Redesigning a nanobody against an allene oxide cyclase barrel-like protein

Our target is a bacterial allene oxide cyclase barrel-like domain-containing protein.

The target sequence: MRTSHLVATATLALGLVAGTGGTAWAGGVERFTLPDEQFPVDNPCTGASTLLTLTDQQLLVREAEDGNGAFHITQHVAADWHTEDGFSGRFRDNFGVTDADPGTFTDFVLHQQVRFVGRNASGRVAKFRGSYVVRQTPDGPRAQVEFEEATCVGR

The starting nanobody, numbered sequentially along the chain: QVQLVESGGGLVQAGGSLTLSCVASGRLFSLYSMGWFRQAPGKEREFVAAINAGGTSTNYADSVKGRFTISRDDAKNTVYLQMNSLKPEETAVYYCAASRRMEASDDEDDYDYWGQGTQVTVSS

The two are predicted to dock like this:
Amino acid sequence: MRTSHLVATATLALGLVAGTGGTAWAGGVERFTLPDEQFPVDNPCTGASTLLTLTDQQLLVREAEDGNGAFHITQHVAADWHTEDGFSGRFRDNFGVTDADPGTFTDFVLHQQVRFVGRNASGRVAKFRGSYVVRQTPDGPRAQVEFEEATCVGR
Amino acid sequence: QVQLVESGGGLVQAGGSLTLSCVASGRLFSLYSMGWFRQAPGKEREFVAAINAGGTSTNYADSVKGRFTISRDDAKNTVYLQMNSLKPEETAVYYCAASRRMEASDDEDDYDYWGQGTQVTVSS
């Protein structure tokens, strides 16, 4: 699919149609794929510990420079998850801006509260609430989740 | 978007050593995995070495294992290829590449951004 290229593009010939002039923000968007992660969780629907796996972890990073030269990033995460005992779901979250000094940005940290909501084949629903953190580690950027609360609803 | 610029290529005698550098633009370098590829005249481009985001895992083509070392310095936005015991058949243009997949891949198709290359010539 073409971008910025419609017949309407032909009517916007100059200055702004160069696609770069006149905005207070210039930046790009990148989508990174993080490795799968696995960690134990107490399943509130079964009363037992199980392994929860995160897959298809997507980190969308948008960076922009404002009109004063200050740097901003916006981060969004999404991941599929499932447990060995048969629950699955997907979460998607928004994350605040982390300003970084140009030329010194060598670490990456994402930290936010998340809710994992998913169900099993029989229709029971598990809800997990916790902190999702992406940190630089010796193995590269890795996600961690610390669950604070979990509830079971439905059949 | 990242822009990549290789340097350090040149003429070296067989058995000699050379260090290639690749400088990346932008503030997100630490999130990319990085690779080196090479293309000799009349041949397809081939994998040489890769390093994951974070620098803790590397992958090498069998033909260069033990002689070449890939490394990265995230504070300088730079990836390096140390090449030792060079052979004439390693004469090629060497390309730096960056991937939005964080693992050290040997698959050319996993790489999203490429430099223009630097020539390495190994004389006999």
């Amino acid at each position: 699919m073409r971008t910025s290229h419609l017949v309407a593009t032909a009517t916007l010939a100059l200055g702004l149609v160069a696609g770069t002039g006149g905005t207070a923000w210039a930046g790009g968007v990148e989508r990174f794929t993080l490795p799968d992660e696995q960690f134990p969780v107490d399943n509130p629907c079964t009363g037992a510990s199980t392994l929860l796996t995160l897959t298809d972890q997507q980190l969308l990073v948008r960076e922009a420079e404002d009109g004063n030269g200050a740097f901003h990033i916006t981060q969004h995460v999404a991941a599929d998850w499932h447990t060995e005992d048969g629950f699955s779901g997907r979460f998607r979250d928004n994350f605040g801006v982390t300003d970084a000094d140009p030329g010194t940005f060598t670490d990456f940290v994402l930290h936010q509260q998340v809710r994992f909501v998913g169900r099993n084949a029989s229709g029971r629903v598990a809800k997990f609430r916790g902190s999702y953190v992406v940190r630089q580690t010796p193995d590269g950027p890795r996600a961690q989740v610390e669950f604070e609360e979990a509830t079971c609803v439905g059949r | 978007q990242v822009q990549l610029v290789e340097s350090g290529g040149g003429l070296v005698q067989a058995g000699g050593s050379l260090t290639l550098s690749c400088v990346a633009s932008g503030r997100l370098f630490s999130l990319y995995s990085m690779g080196w590829f090479r293309q000799a005249p009349g041949k397809e481009r081939e994998f040489v070495a890769a390093i994951n985001a974070g620098g803790t895992s590397t992958n090498y083509a069998d033909s260069v294992k033990g002689r070449f070392t890939i490394s990265r310095d995230d504070a300088k936005n730079t990836v390096y290829l140390q090449m030792n015991s060079l052979k004439p058949e390693e004469t090629a243009v060497y390309y730096c590449a960056a991937s939005r997949r964080m693992e050290a891949s040997d698959d050319e198709d996993d790489y999203d951004y490429w430099g223009q290359g630097t020539q390495v010539t190994v004389s006999s």

Every structure and binding outcome here is a computer prediction, not a laboratory measurement.

We begin in the binder's CDR1 with Leu28Phe and Leu31Ile. Leu28 rests against target Phe32, Val61 and Glu63, and Leu31 against target Phe32 and Phe108. Together, the changes are predicted to be severely damaging. The model finds no reliable placement for the binder. A bulkier ring or a shifted branch may fit this hydrophobic patch poorly, but we cannot separate the two.

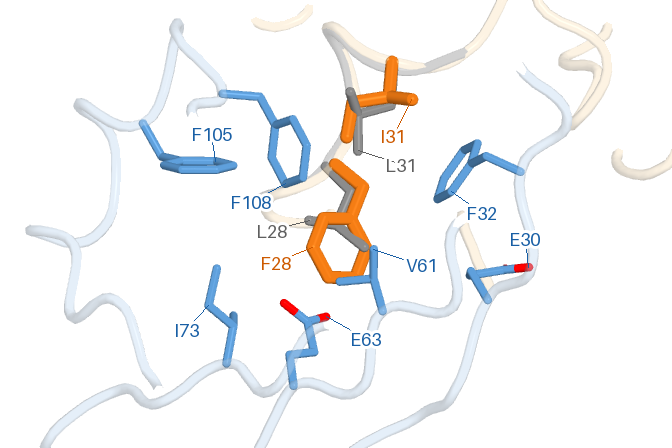
Leu28Phe and Leu31Ile overlaid on the earlier pose near target Phe32, Val61 and Phe108, with old side chains gray, new ones orange and target residues blue. Each close-up shows one of several predicted models, with close polar atoms joined by dashes; only those that persist from model to model count as bonds in the text.

Back on the starting design, we try Tyr113Lys in CDR3. The tyrosine lies against target Glu30 and hydrogen bonds to it. Computed binding goes down sharply, and no trustworthy pose emerges. You might expect lysine to suit a glutamate, and we have no contacts to explain the result.

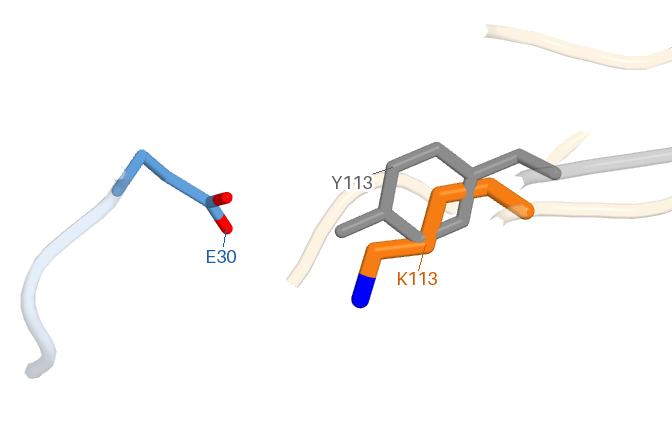
Tyr113Lys beside target Glu30.

Now take Leu31Phe, replacing the CDR1 leucine that touches target Phe32 and Phe108. The modelled interface improves, and this variant becomes the running best. The ring keeps Phe32 and reaches Leu59, Val61, Ile73 and Gln75 on the target's strands. It probably covers this largely hydrophobic surface more fully, enough to offset binder Arg27 losing target Pro102 and binder Leu28 losing target Phe32.

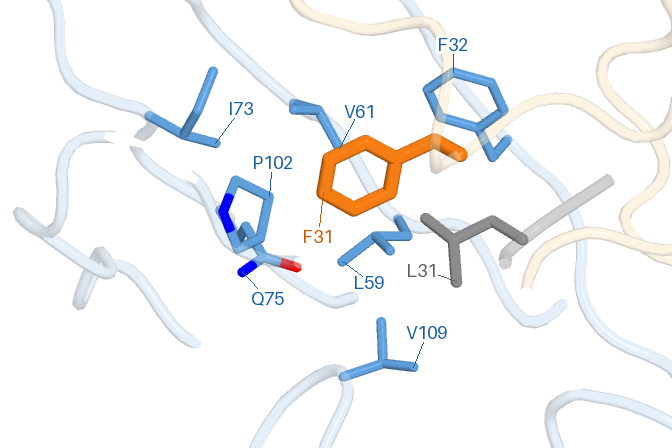
Leu31Phe among target Phe32, Leu59, Val61, Ile73 and Gln75.

With Phe31 in place, we try Tyr113Asn, replacing the CDR3 tyrosine that bonds to target Glu30. The change is predicted to be tolerated, with no real gain, so we keep tyrosine. Asparagine makes no lasting target contact, and binder Tyr32 and Arg100 stop packing against Glu30 while Leu28 starts. The tyrosine's hydrogen bond appears dispensable.

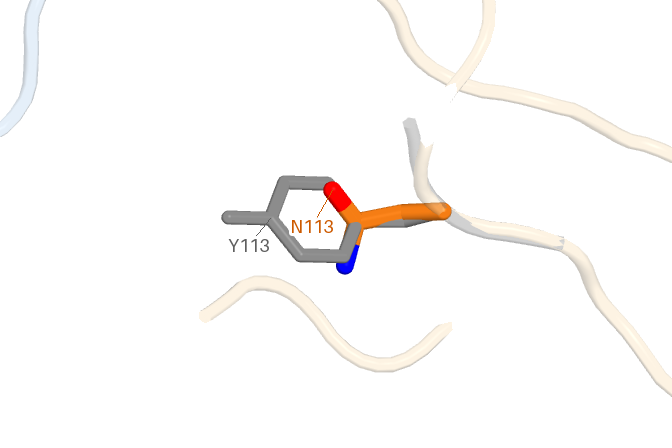
Tyr113Asn, with the old binder overlaid on the new pose and no target residue near enough to draw.

The next variant combines Thr56Leu in CDR2 with Tyr113Trp. Thr56 hydrogen bonds to the backbone of target Thr137, and Tyr113 to target Glu30. The pair is inferior by the score. Leu56 leans on target Gln136 without the old bond, Trp113 only grazes Glu30, and binder Tyr32 loses its own bond to Glu30. The lost polar contacts may be the cost, though either change could be responsible.

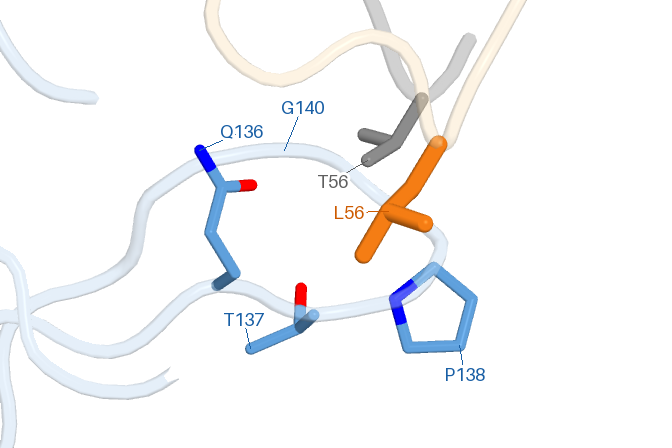
Thr56Leu beside target Gln136, Thr137 and Pro138.

Consider Gly26Ile, at a CDR1 position with no persistent target contact. The result is a large predicted loss, with no dependable pose. Glycine allows backbone angles that a branched residue resists, so isoleucine may distort the loop or simply crowd its surroundings.

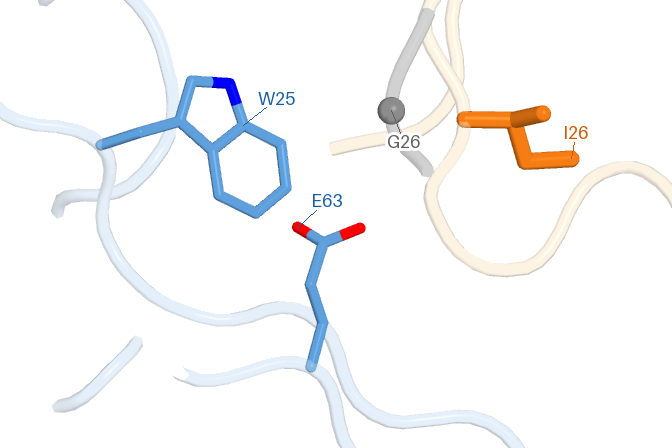
Gly26Ile overlaid on the earlier pose, near target Trp25 and Glu63.

We move to CDR3 for Arg100Lys and Tyr111Leu. Arg100 lies along target Glu30 and Phe32, forms a salt bridge with Glu30 and bonds backbone to backbone with Thr33. Tyr111 has no regular partner on the target. The pair is predicted to be advantageous, and both changes join the running best. Lys100 keeps the packing and backbone bond without the salt bridge, Leu111 stays off the target, and binder Leu28 regains target Phe32. The loops may settle more comfortably, but neither change can take the credit alone.

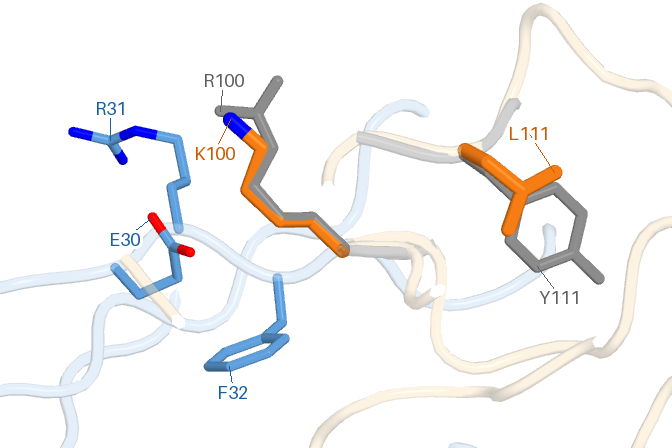
Arg100Lys and Tyr111Leu near target Glu30, Arg31 and Phe32, with the old binder overlaid on the new pose.

What about Ser30Asp? This CDR1 serine hydrogen bonds to the backbone of target Pro102. Computed binding goes down steeply, and the model cannot place the binder with confidence. Aspartate is larger and cannot donate a side-chain hydrogen bond to a carbonyl, so it may fit poorly against this target loop.

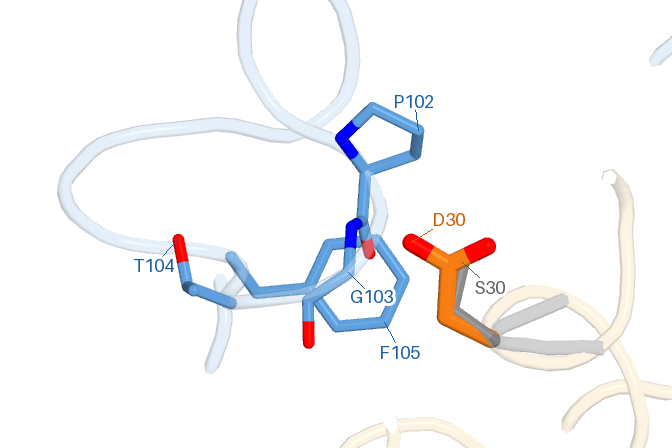
Ser30Asp overlaid on the earlier pose, beside the target loop from Pro102 to Phe105.

Staying in CDR1, we pair Leu28Phe with Ser30Asn. Leu28 currently touches target Phe32, Val61 and Ile73, while Ser30 bonds to the Pro102 backbone. The modelled interface deteriorates badly. The binder shifts, with Phe28 reaching target Asp107 and Asn30 bonding to target Gln136, while binder Phe31 loses target Val61 and Gln75. Extra bulk may push CDR1 out of its seat. Both variants containing Phe28 fare poorly, but neither tests it alone.

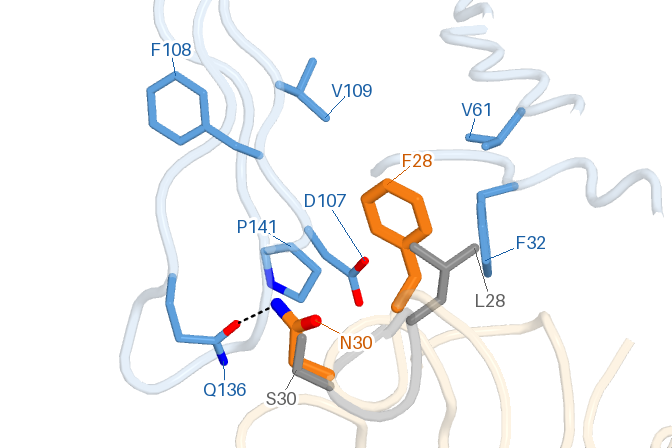
Leu28Phe and Ser30Asn near target Phe32, Val61, Asp107 and Gln136, with the old binder overlaid on the new pose.

Next comes Phe31Gln, replacing the CDR1 ring that covers target Phe32, Leu59, Val61 and Gln75. This variant is far inferior by the score. The pose moves, and glutamine touches only Phe32 and Phe105. A flexible polar amide is probably a poor substitute for a broad ring on this surface.

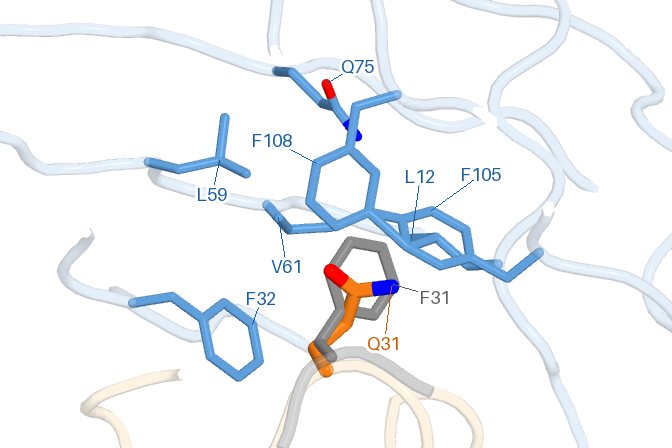
Phe31Gln near target Phe32, Leu59, Val61, Gln75 and Phe105.

Over in CDR2, we try Asn52Pro. The asparagine hydrogen bonds to the backbone of target Asp139. We get a predicted gain, and proline enters the running best. It rests against Asp139, while binder Gly54 gains a backbone bond to target Gln136 and binder Thr56 trades its Thr137 bond for a backbone pairing with Pro138. Binder Phe31 also picks up target Phe105. Proline restricts the backbone, and may hold CDR2 in a shape that matches the target loop.

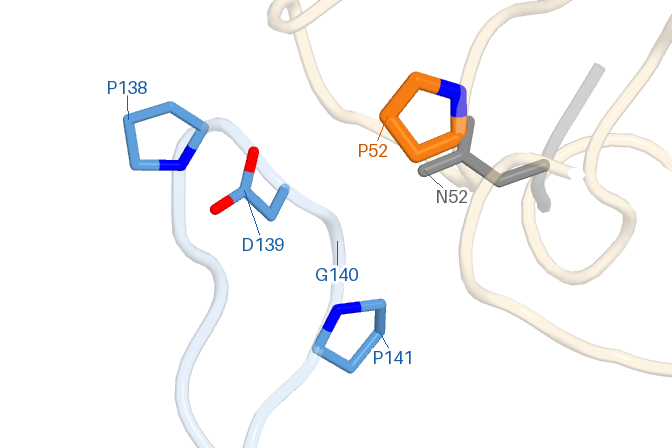
Asn52Pro beside target Pro138, Asp139, Gly140 and Pro141.

From that design we make Arg27Tyr. This CDR1 arginine contacts target Glu63, Phe71 and Pro102, with a salt bridge to Glu63. The change is predicted to be highly damaging. Tyrosine touches Glu63, Ile73 and Pro102, but makes no polar bond to Glu63 and loses Phe71. Packing against the glutamate without bonding to it may not be enough.

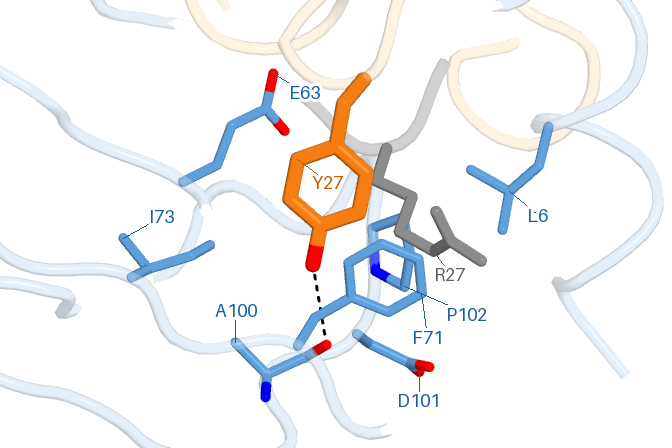
Arg27Tyr among target Glu63, Phe71, Ile73 and Pro102.

Another variant joins Arg27Leu to Ala53Tyr in CDR2. Arg27 bridges to target Glu63, and the Ala53 backbone bonds to target Gln136. The predicted loss is large. In a shifted pose, Leu27 only brushes target Glu30 and Tyr53 rests on target Pro141. Binder Pro52 loses Asp139, and Gly54 loses Gln136. The missing polar partner for Glu63, the added bulk in CDR2, or both could be responsible.

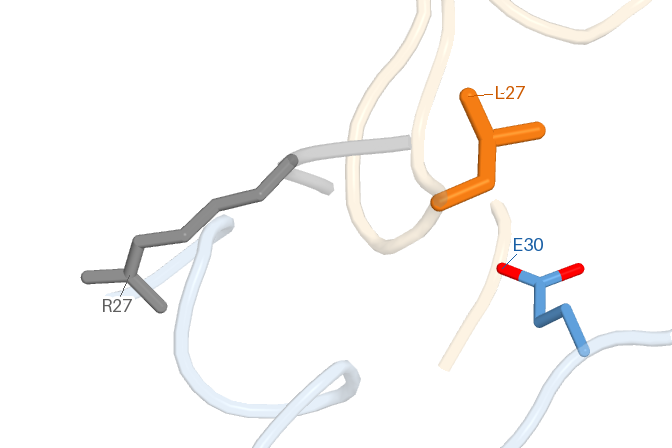
Arg27Leu and target Glu30, with the old binder overlaid on the new pose.

Now Arg101Ile, at a CDR3 residue that only skims target Thr33. Computed binding is essentially unchanged, and the arginine stays. Isoleucine makes equally little contact, while neighboring Lys100 gains a salt bridge to target Glu30. The side chain at 101 seems to contribute little.

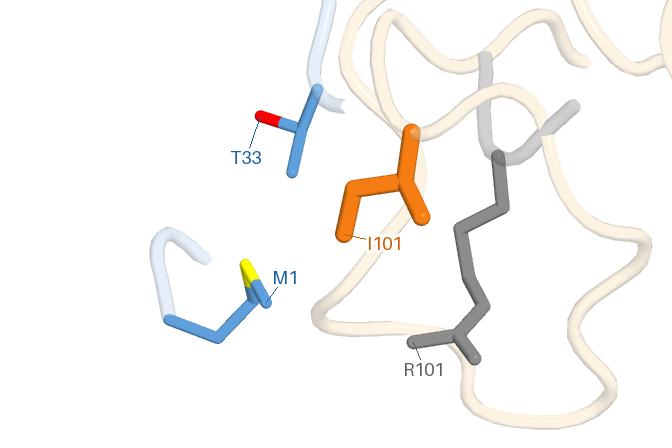
Arg101Ile near target Thr33 and Met1.

We return to the CDR1 arginine that meets target Glu63, Phe71 and Pro102, this time with Arg27His. The variant is about level by the score, so the running best stands. Histidine keeps Phe71 and Pro102 and hydrogen bonds to Glu63. Set beside tyrosine, it suggests that the site wants a polar bond to Glu63 along with Phe71 packing, and that a salt bridge is optional.

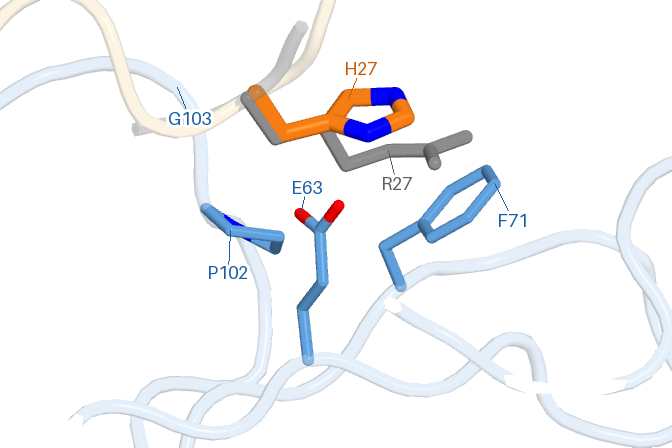
Arg27His among target Glu63, Phe71 and Pro102.

With Tyr113Leu, we again replace the CDR3 tyrosine bonded to target Glu30. The modelled interface holds steady, and we do not adopt the change. Leucine has no stable target contact. Binder Tyr32 loses its bond to Glu30 and Ala53 its bond to Gln136, while Lys100 gains a salt bridge to Glu30. As with asparagine, the tyrosine looks replaceable, so losing its bond is unlikely to explain the lysine result.

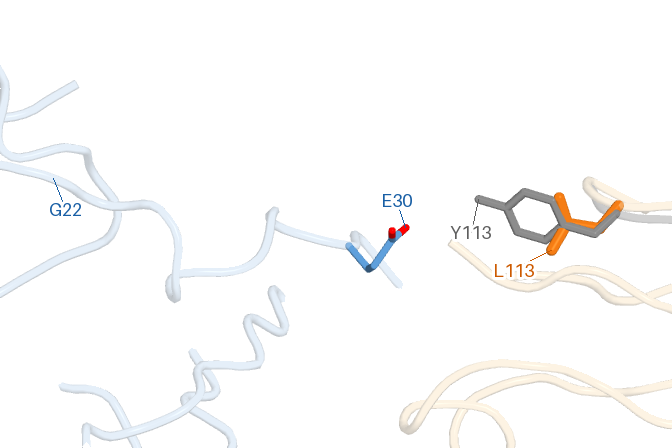
Tyr113Leu near target Glu30 and Gly22.

Then there is Phe31Val, where the CDR1 ring now touches target Phe32, Leu59, Val61, Gln75 and Phe105. Computed binding goes down. Valine retains only Phe32 and Phe105, and a new salt bridge from binder Lys100 to target Glu30 does not make up the difference. Valine is hydrophobic but apparently too short to span the patch.

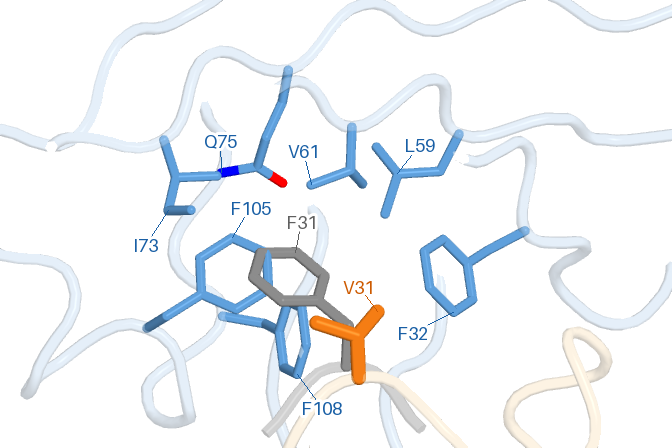
Phe31Val near target Phe32, Leu59, Val61, Gln75 and Phe105.

Phe31Tyr adds a hydroxyl to that same ring, on the same target patch. It is predicted to be tolerated, without a clear advantage, and phenylalanine stays. Tyrosine packs against target Phe32, Leu59, Val61, Ile73 and Phe105, and hydrogen bonds to Gln75 and Asp99. The ring seems to do the work, and the new bonds may only repay the cost of taking the hydroxyl out of water.

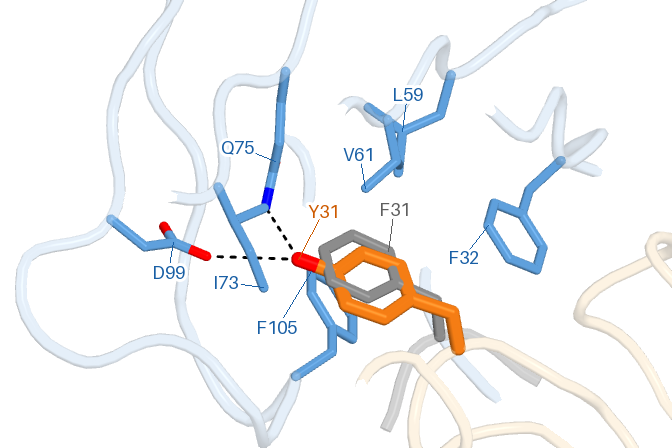
Phe31Tyr with target Phe32, Leu59, Val61, Gln75 and Asp99.

The best design overall carries Leu31Phe, Asn52Pro, Arg100Lys and Tyr111Leu. It is far superior to the start by the score, and its interface is predicted with confidence.

Its sequence: QVQLVESGGGLVQAGGSLTLSCVASGRLFSFYSMGWFRQAPGKEREFVAAIPAGGTSTNYADSVKGRFTISRDDAKNTVYLQMNSLKPEETAVYYCAASKRMEASDDEDDLDYWGQGTQVTVSS

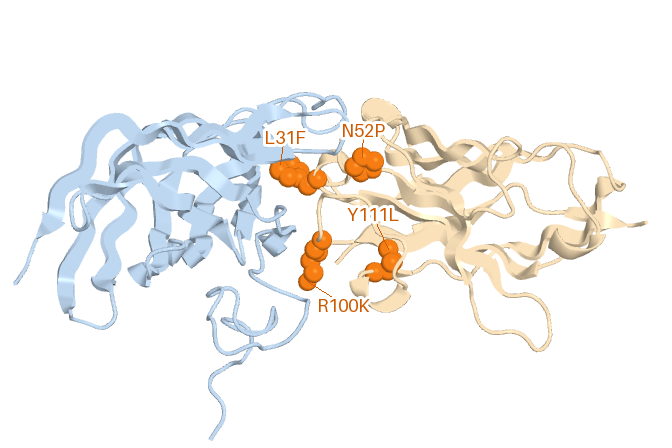
The final complex, with the target pale blue, the binder pale orange and the side chains that differ from the start as orange spheres.

So what does this target want? The predictions favor an aromatic ring, phenylalanine or tyrosine, at binder position 31, covering target Phe32, Leu59 and Val61. Leu28 and Met102 pack around Phe32 as well, though Met102 is never varied. At binder position 27, they favor arginine or histidine, which bond to target Glu63 while resting on Phe71.

In CDR2, they favor proline at 52, with the following residues making backbone bonds to target Gln136 and Pro138. In CDR3, they favor Lys100 together with Leu111, keeping the backbone pairing with target Thr33. Salt bridges to target Glu30 bring no evident predicted benefit, and binder positions 101 and 113 allow some freedom.

The predictions argue against valine or glutamine at binder position 31, tyrosine at 27, isoleucine at 26, aspartate at 30 and lysine at 113. Larger residues at 28, 53 and 56 are suspect too, although we see them only alongside other changes. Above all, the predictions favor a binder that covers the hydrophobic strands with a ring while preserving the shape of the loops around it.